The binder covers a surface of signal peptidase I from an Anaerolineales bacterium that is formed by a helix near the start of the chain and the exposed edge of a nearby strand. The helix offers leucines and a phenylalanine, while the strand offers backbone groups for hydrogen bonding. The binder is a 64-residue minibinder.

Target sequence: MTQIDASLLADFLKESLHQNQYPRLTVTSNSMLPLLRRGDQIILESVRITELQPGDIITILHQAQLLTHRYWGTLKQDGQEQLLTRGDRPLQFDAPTPGENLVGRVAQRMRQGHTLSLQAGWGEWLNRRLAQLSQYEWRWFAADHAAHTMTLSRQTSLTTRILRRVLLLSSTLLTFLVDKGSHVLNQA

Starting binder sequence: MYRIEIDFFDDPDDKPRRKRGGYDFYARITVDREAPFKFKKLIERLKNYKLEEYDDHVELYLFE

Predicted complex (target, then binder):
């Protein structure tokens, strides 16, 4: 429980982005494993809602917290744009977030001095593949493909657990290979 | 480009608190002194903070 309002931090981050800066944040959870791990640093860039592509990773002000999850799309409800997001590990989509609560897009991940761009090169390729795996998981096992309450059917079903383990192993291997490849190429 | 960093030292879901001893800060904001914006808006709305100034940067520590 924190006494600081996450909206104050979001305003500070938005101001820095409007000043053409690239603020750096610490990742505080493993909900985006394997791409983002607790203790990683992420570098944000400014982005407008119209520039977002499904699969981008964005930071939003969500329910009094700064939340960094994968962007799935934008819905219009009563003339208001709503951002749909989901972490790569959780089974449920986040509650829709008003568009004005968009803070920024993750441009880079830093881990122990190694930087991986998510907007270019092998990092972009990796990010798109991880988004595809997440989409396959949803298309195959979502309990309800309508509305924003996308939950995998039978959270405890054996089939769901096996699929998620396979997806996690595949994602982890791809991430490891890209991290190794990028590290070698960056050592000139 | 200016240094603008927010370091979190707390898991929002599971942060341990010290029961005794010193106060624990949960976040630190680091900004180069020459950055084109100021902490004023943020500080005016904060309840518990400590500002430490250095020659080239400023650190703002946030407490529970």
């Amino acid at each position: 429980m924190t006494q600081i309002d996450a909206s104050l931090l979001a305003d500070f981050l938005k101001e820095s982005l409007h000043q053409n800066q690239y603020p750096r944040l610490t990742v505080t959870s493993n909900s985006m494993l394997p791409l983002l791990r607790r203790g990683d640093q992420i570098i944000l860039e400014s982005v407008r809602i119209t520039e977002l592509q499904p699969g981008d990773i964005i930071t939003i002000l969500h329910q009094a917290q700064l939340l960094t999850h994968r962007y799935w799309g934008t819905l219009k409800q009563d003339g208001q744009e709503q951002l749909l997001t989901r972490g790569d590990r959780p089974l449920q989509f986040d509650a829709p977030t008003p568009g004005e609560n968009l803070v920024g897009r993750v441009a880079q991940r830093m881990r122990q001095g190694h930087t991986l761009s998510l907007q270019a090169g092998w990092g972009e390729w990796l990010n798109r593949r991880l988004a595809q795996l997440s989409q396959y998981e949803w298309r195959w096992f979502a309990a309800d493909h309508a509305a924003h309450t996308m939950t995998l059917s039978r959270q405890t079903s054996l089939t769901t657990r096996i699929l998620r383990r396979v997806l996690l192993l595949s994602s982890t291997l791809l991430t490891f290979l890209v991290d190794k490849g990028s590290h070698v190429l960056n050592q000139a | 480009m200016y240094r603008i960093e927010i370091d979190f030292f707390d898991d929002p879901d599971d942060k341990p608190r010290r029961k005794r001893g010193g106060y624990d800060f949960y976040a630190r904001i680091t900004v180069d002194r020459e950055a084109p914006f100021k902490f004023k808006k943020l500080i005016e709305r904060l309840k518990n903070y400590k500002l430490e100034e250095y020659d080239d940067h400023v650190e703002l520590y946030l407490f529970e």

All structures and outcomes here are computed, so a prediction rather than an assay decides each verdict.

At the start, the binder's first strand pairs with the target's backbone at Arg24 and Thr26, and the binder's helix lies against target Leu8 and Phe12. Each variant is made from the current lead, the best design so far, and is compared with it. Substitutions always refer to the binder.

We begin with Ile6Leu/Asp11Ser. Binder Ile6, in the first strand, rests against target Phe12, Leu13 and Leu25, and binder Asp11, in a loop, forms a salt bridge with target Arg38. Scored against the target, this variant gives a predicted gain in affinity and becomes the lead. Leu6 keeps the backbone hydrogen bonds and trades target Phe12 for Leu9, while Ser11 only grazes Arg38. Leucine branches farther from the backbone and may fit this hydrophobic patch better, although neither substitution is tested alone.

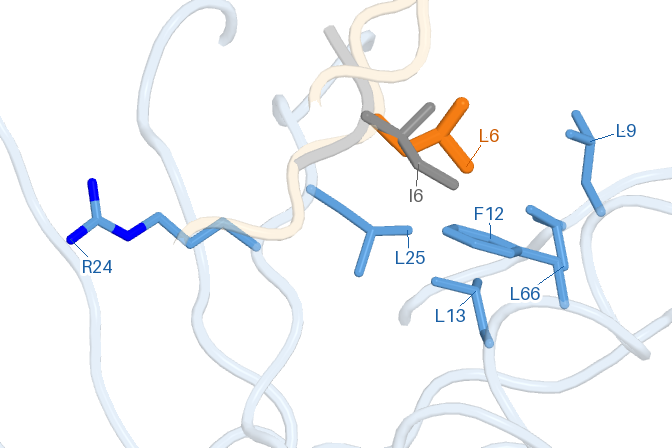
Ile6Leu, with the old side chain in gray, the new one in orange and target residues, including Leu9, Phe12, Leu13 and Leu25, in blue. Dashes in these pictures mark polar contacts in a single prediction; only those that persist from model to model count as bonds in the text.

Next comes Met1Phe/Phe37Tyr. The binder's Met1 lies on target Tyr22, and Phe37, in the binder's helix, touches target Phe12. With both applied, binding is predicted to be reduced. The variant has no reliable placement on the target, so its contacts cannot be read and either substitution could be responsible.

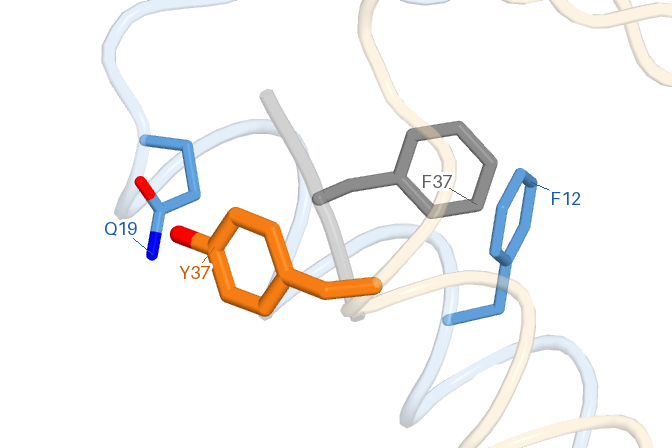
Phe37Tyr near target Phe12 and Gln19, with the variant laid onto the earlier design's pose.

Leu6Ile/Asp7Glu/Phe8Val alters consecutive positions in the first strand. Leu6 meets target Leu9, Leu13 and Leu25, Asp7 hydrogen-bonds to target Thr26, and Phe8 contacts target Leu9, Thr28 and Leu66. The combination weakens predicted binding and leaves the pose uncertain. Restoring isoleucine may undo an earlier benefit, but the other changes prevent a firm conclusion.

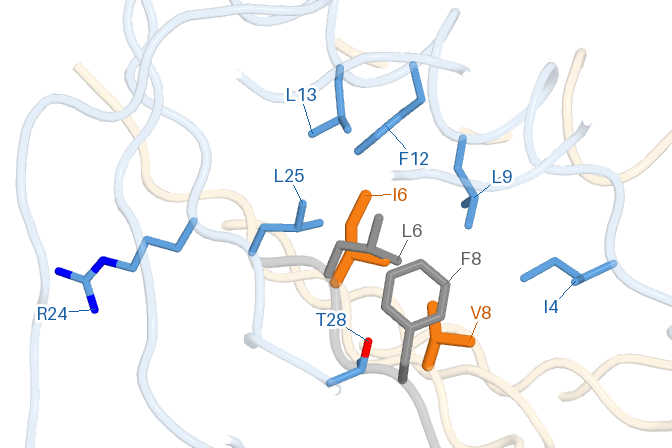
Leu6Ile and Phe8Val among target residues including Leu9, Leu13, Leu25 and Thr28.

Phe37Tyr is now tried alone, adding a hydroxyl to the ring that touches target Phe12. What it does to modelled binding is weaken it. No dependable pose emerges, but one possibility is that the hydroxyl is poorly accommodated against the target helix. This substitution could account for the earlier loss with Met1Phe, whose own effect remains unknown.

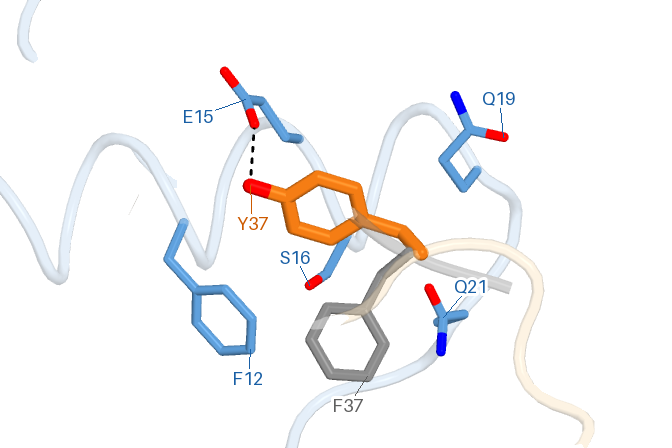
Phe37Tyr beside target Phe12, Glu15, Ser16 and Gln19.

Asp14Glu/Glu64Asp lengthens one acidic loop residue and shortens another, neither in steady contact with the target. The mutant is expected to bind less avidly than the current lead. Its position on the target is unresolved, and the contacts offer no explanation.

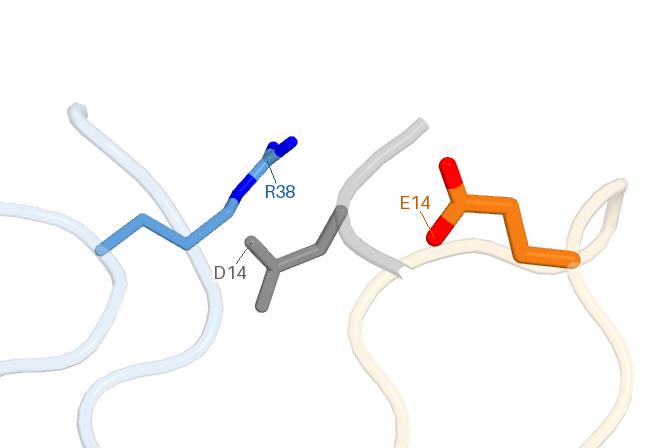
Asp14Glu near target Arg38, with the variant superposed on the earlier design's pose.

Arg17Tyr puts an aromatic ring in place of a charged loop residue that has no lasting target contact. This variant shows a computed loss in affinity, with no trustworthy pose. An effect on the loop's own shape is conceivable, but the interface gives no evidence for it.

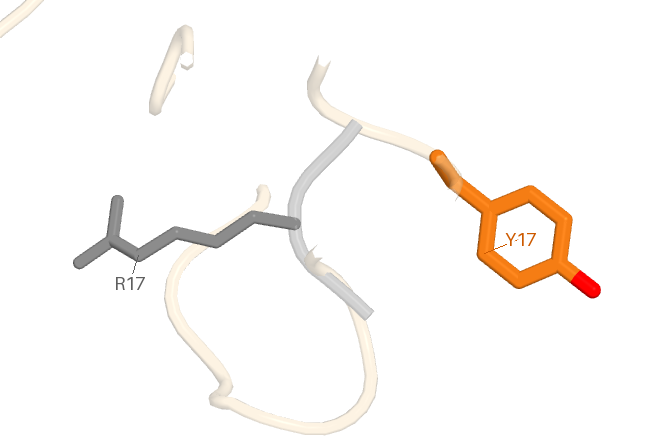
Arg17Tyr laid onto the earlier design's pose, with no target residue close enough to draw.

Arg18Tyr makes the same exchange at the neighboring position, which also makes no steady contact. With it applied, binding is presumably reduced, since the prediction is poorer and the pose uncertain. Again, the contacts do not say why.

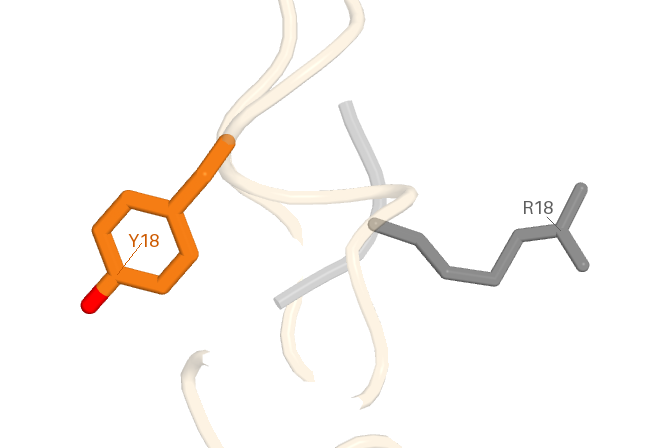
Arg18Tyr overlaid on the earlier design's pose, with no target residue within drawing range.

In Asp7Glu/Lys41Met/Leu46Val, the original Asp7 hydrogen-bonds to target Thr26, Lys41 in the binder's helix has no regular partner, and Leu46, just past that helix, touches target Leu8. The set weakens predicted binding and yields no convincing complex. The shorter valine might fall short of Leu8, though the three effects cannot be separated.

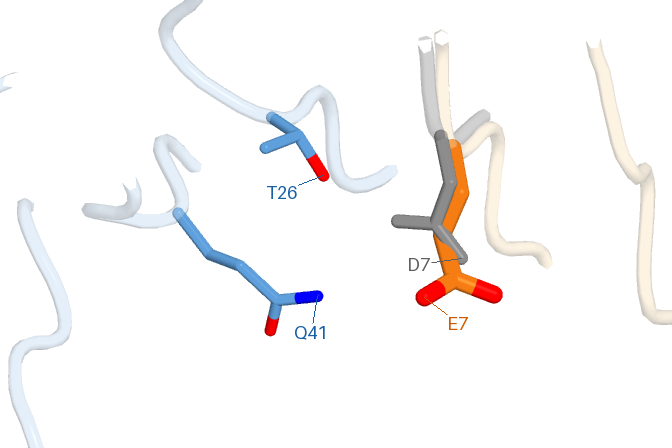
Asp7Glu beside target Thr26 and Gln41.

Ser11Leu/Leu42Trp enlarges two side chains. Ser11 skims target Arg38, and Leu42, in the binder's helix, sits against target Leu8. The predicted effect is to weaken binding, and the binder cannot be placed reliably. Tryptophan may be too bulky between the helices, or leucine may be ill suited to a site beside a charged arginine.

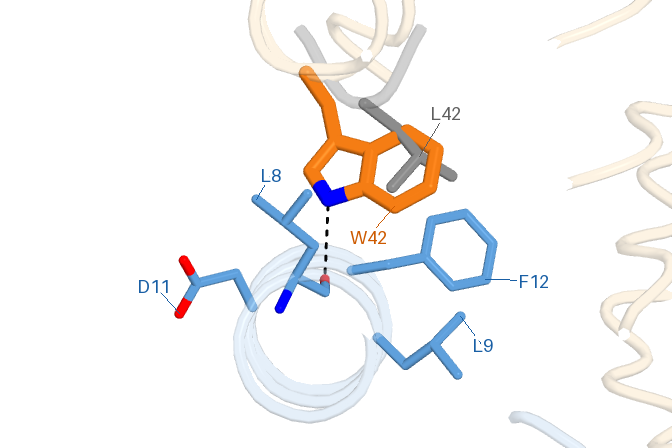
Leu42Trp facing target Leu8, Leu9, Asp11 and Phe12.

Arg45Asn changes a residue of the binder's helix that lies along target Leu8 and forms a salt bridge with target Asp11. By prediction, this mutant should bind less avidly than the current lead. The pose is unsettled, but the chemistry suggests a reason. Arginine supplies both a long aliphatic stem for packing and a positive tip for the aspartate, whereas asparagine is short and neutral.

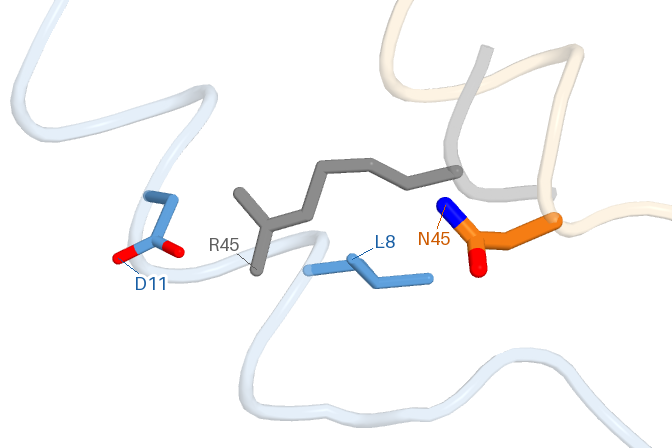
Arg45Asn opposite target Leu8 and Asp11.

Asp7Glu/Asp55Gly/Phe63Tyr returns to the aspartate that hydrogen-bonds to target Thr26, together with two loop residues that lack steady target contacts. The variant gives a computed gain in affinity and becomes the lead. Glu7 only brushes target Thr26 and Gln41, Gly55 and Tyr63 make no steady contact, and binder Tyr26 stops packing against target Asp5. These contacts do not explain the gain. They do suggest that the Asp7 hydrogen bond is dispensable, and that Asp7Glu need not have caused the earlier losses.

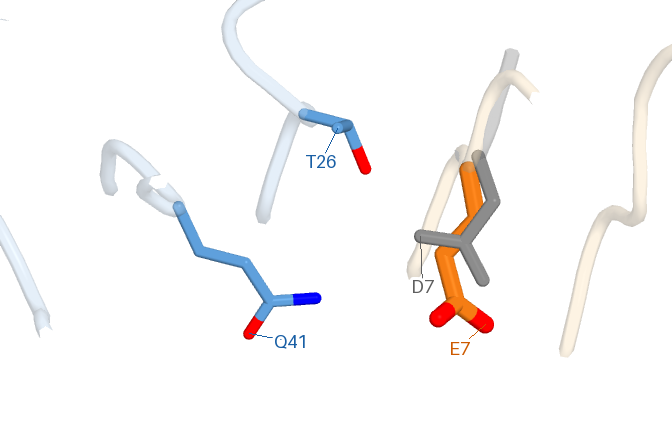
Asp7Glu with target Thr26 and Gln41.

Met1Gln places a polar amide at the binder's first position, where methionine rests on target Tyr22. With it applied, predicted binding is enhanced, and the substitution is carried forward. Gln1 still lies on Tyr22 and adds a hydrogen bond to the backbone of target Asn20. Glutamine probably suits this loop because it offers similar reach with a hydrogen-bonding tip.

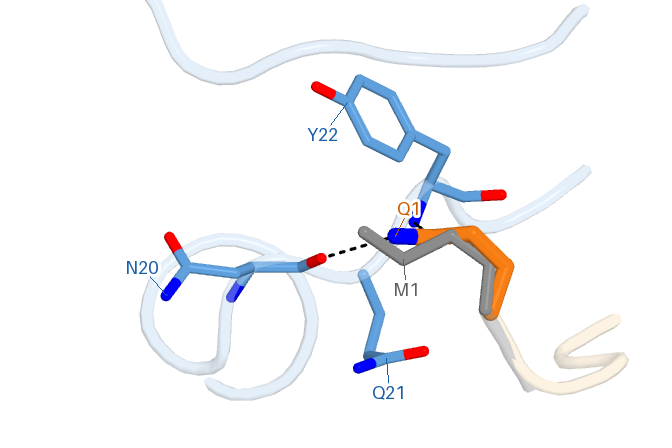
Met1Gln beside target Asn20, Gln21 and Tyr22.

Asp10Asn/Tyr26Leu neutralizes a loop residue with no steady contact and removes a ring from the binder's second strand. In the current lead, that ring, Tyr26, packs against the target's Met1 and Asp5 and hydrogen-bonds to Asp5. The pair greatly weakens modelled binding, leaving no credible pose. Leucine may be unable to replace the ring's broad, flat surface, although Asp10Asn could contribute.

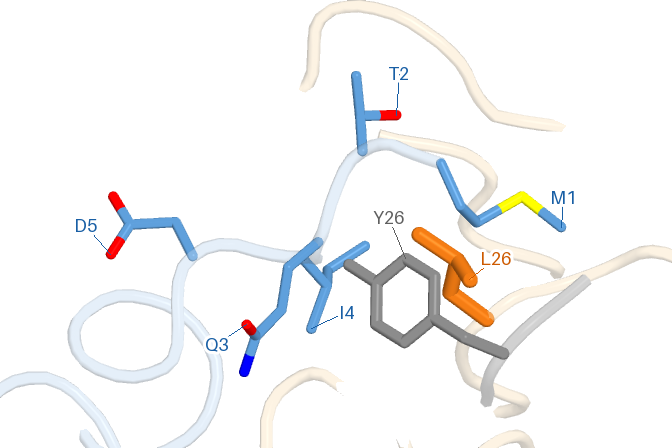
Tyr26Leu near target residues Met1 through Asp5.

Lys38Leu makes a position in the binder's helix hydrophobic, replacing a lysine with no consistent target contact. What it does to predicted binding is strengthen it, and this variant takes over as the lead. Leu38 makes only glancing contact with target Phe12 and Gln19. Elsewhere, binder Arg45 regains its salt bridge with target Asp11, while Gln1 loses its hydrogen bond to target Asn20, and binder Ile29 and Leu46 lose contact with target Leu9 and Leu8, respectively. The benefit may come from a small resettling of the helix more than from direct packing.

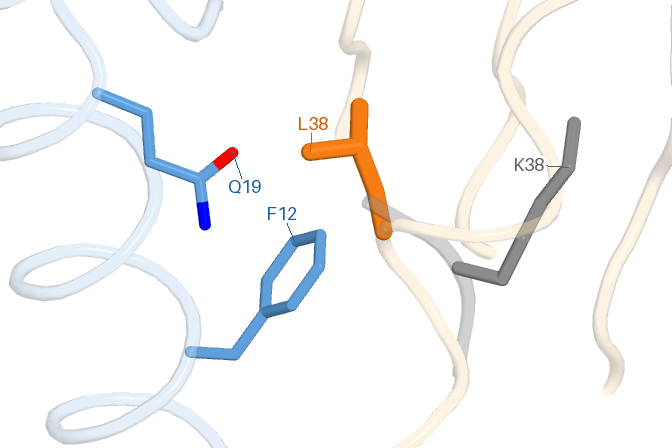
Lys38Leu near target Phe12 and Gln19.

Lys41Met/Leu42Arg moves a positive charge one step along the binder's helix. Lys41 now forms a salt bridge with target Glu15, and Leu42 packs against target Leu8 and Phe12. The mutant is predicted to bind far less avidly than the current lead and has no dependable pose. It plausibly pays twice, by giving up the salt bridge and by pushing a charge into a hydrophobic contact, but neither cost is isolated.

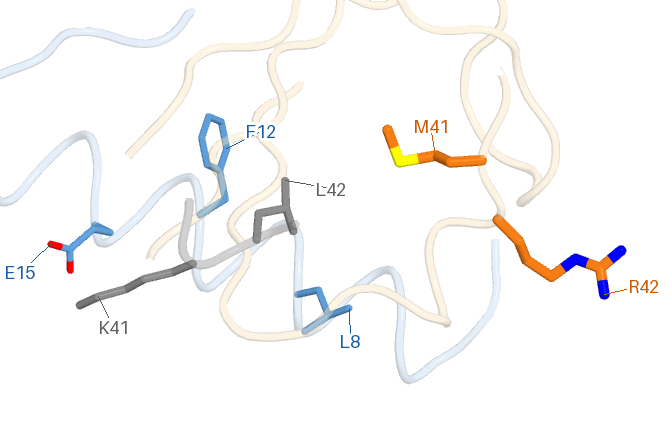
Lys41Met/Leu42Arg near target Leu8, Phe12 and Glu15, with the variant laid onto the earlier design's pose.

Ile4Tyr/Glu5Gln acts on the paired strand. Binder Ile4 nestles against target Phe12, Gln21 and Pro23 and makes backbone hydrogen bonding with Arg24, while Glu5 forms a salt bridge with that arginine. The variant shows a large predicted loss in affinity, and its placement is unreliable. Tyrosine may crowd the site and disturb strand pairing, and neutral glutamine cannot keep the salt bridge. Either or both could matter.

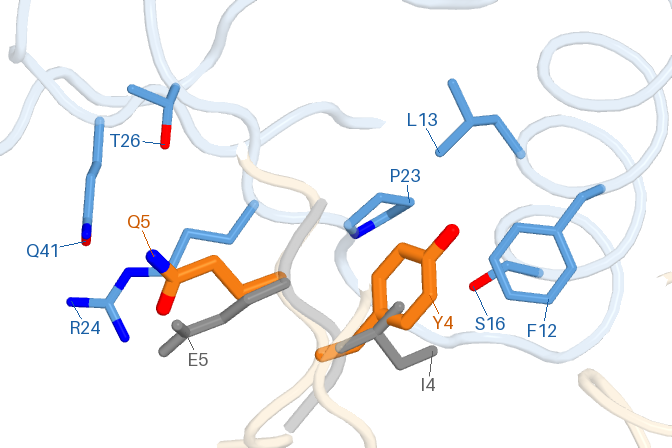
Ile4Tyr/Glu5Gln among target residues including Phe12, Pro23 and Arg24.

Phe8Val/Tyr26Phe trims a side chain in each of the binder's first two strands. Phe8 touches the target's Met1, Leu9, Thr28 and Leu66, and Tyr26 lies against the target's Met1 and Asp5, hydrogen-bonding to the latter. With both applied, computed binding is enhanced, and both are kept. Val8 touches only target Met1, and Phe26 retains the ring's packing without the hydrogen bond. Binder Glu7 now packs against target Thr26, and binder Ala27 against target Leu9. Smaller side chains may let the sheet settle closer, though the credit cannot be divided. Comparison with Tyr26Leu hints that the ring matters more than its hydroxyl.

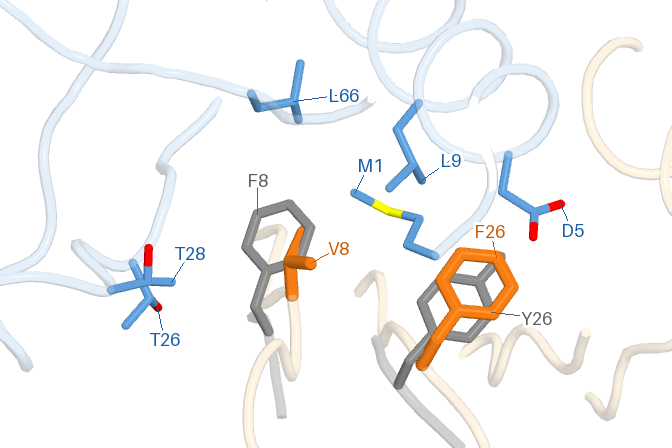
Phe8Val/Tyr26Phe with target residues including Met1, Asp5, Leu9, Thr28 and Leu66.

This last variant is the best overall, with a confidently modelled interface and much better predicted binding than the starting design. It carries Met1Gln/Ile6Leu/Asp7Glu/Phe8Val/Asp11Ser/Tyr26Phe/Lys38Leu/Asp55Gly/Phe63Tyr.

Final binder sequence: QYRIELEVFDSPDDKPRRKRGGYDFFARITVDREAPFLFKKLIERLKNYKLEEYGDHVELYLYE

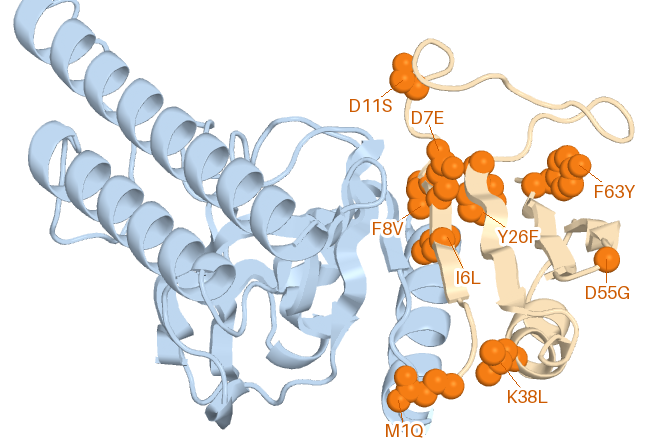
The whole final complex, with the target in pale blue, the binder in pale orange and side chains that differ from the start as orange spheres.

For this target, the predictions favor a binder strand paired with the backbone of Arg24 and Thr26, with aliphatic side chains at binder positions 4 and 6. Together with binder Ala27, Ile29, Phe39 and Leu42, these cover the hydrophobic face formed by target Leu8, Leu9, Phe12, Leu13 and Leu25. Around that face, the favored design has complementary charges: binder Glu5 by target Arg24, Asp14 by target Arg38, Lys41 by target Glu15 and Arg45 by target Asp11. The predictions also favor glutamine at binder position 1, leucine at 38 and an aromatic ring at 26, with the smaller valine at 8 accepted alongside Phe26.

The clearest changes to avoid, each tested alone, are tyrosine at binder position 37, asparagine at 45, and tyrosine at 17 or 18, where the cause is unexplained. Evidence from combined substitutions also argues against a large ring at 4, loss of the charge at 5 or 41, leucine at 26, and tryptophan or arginine at 42.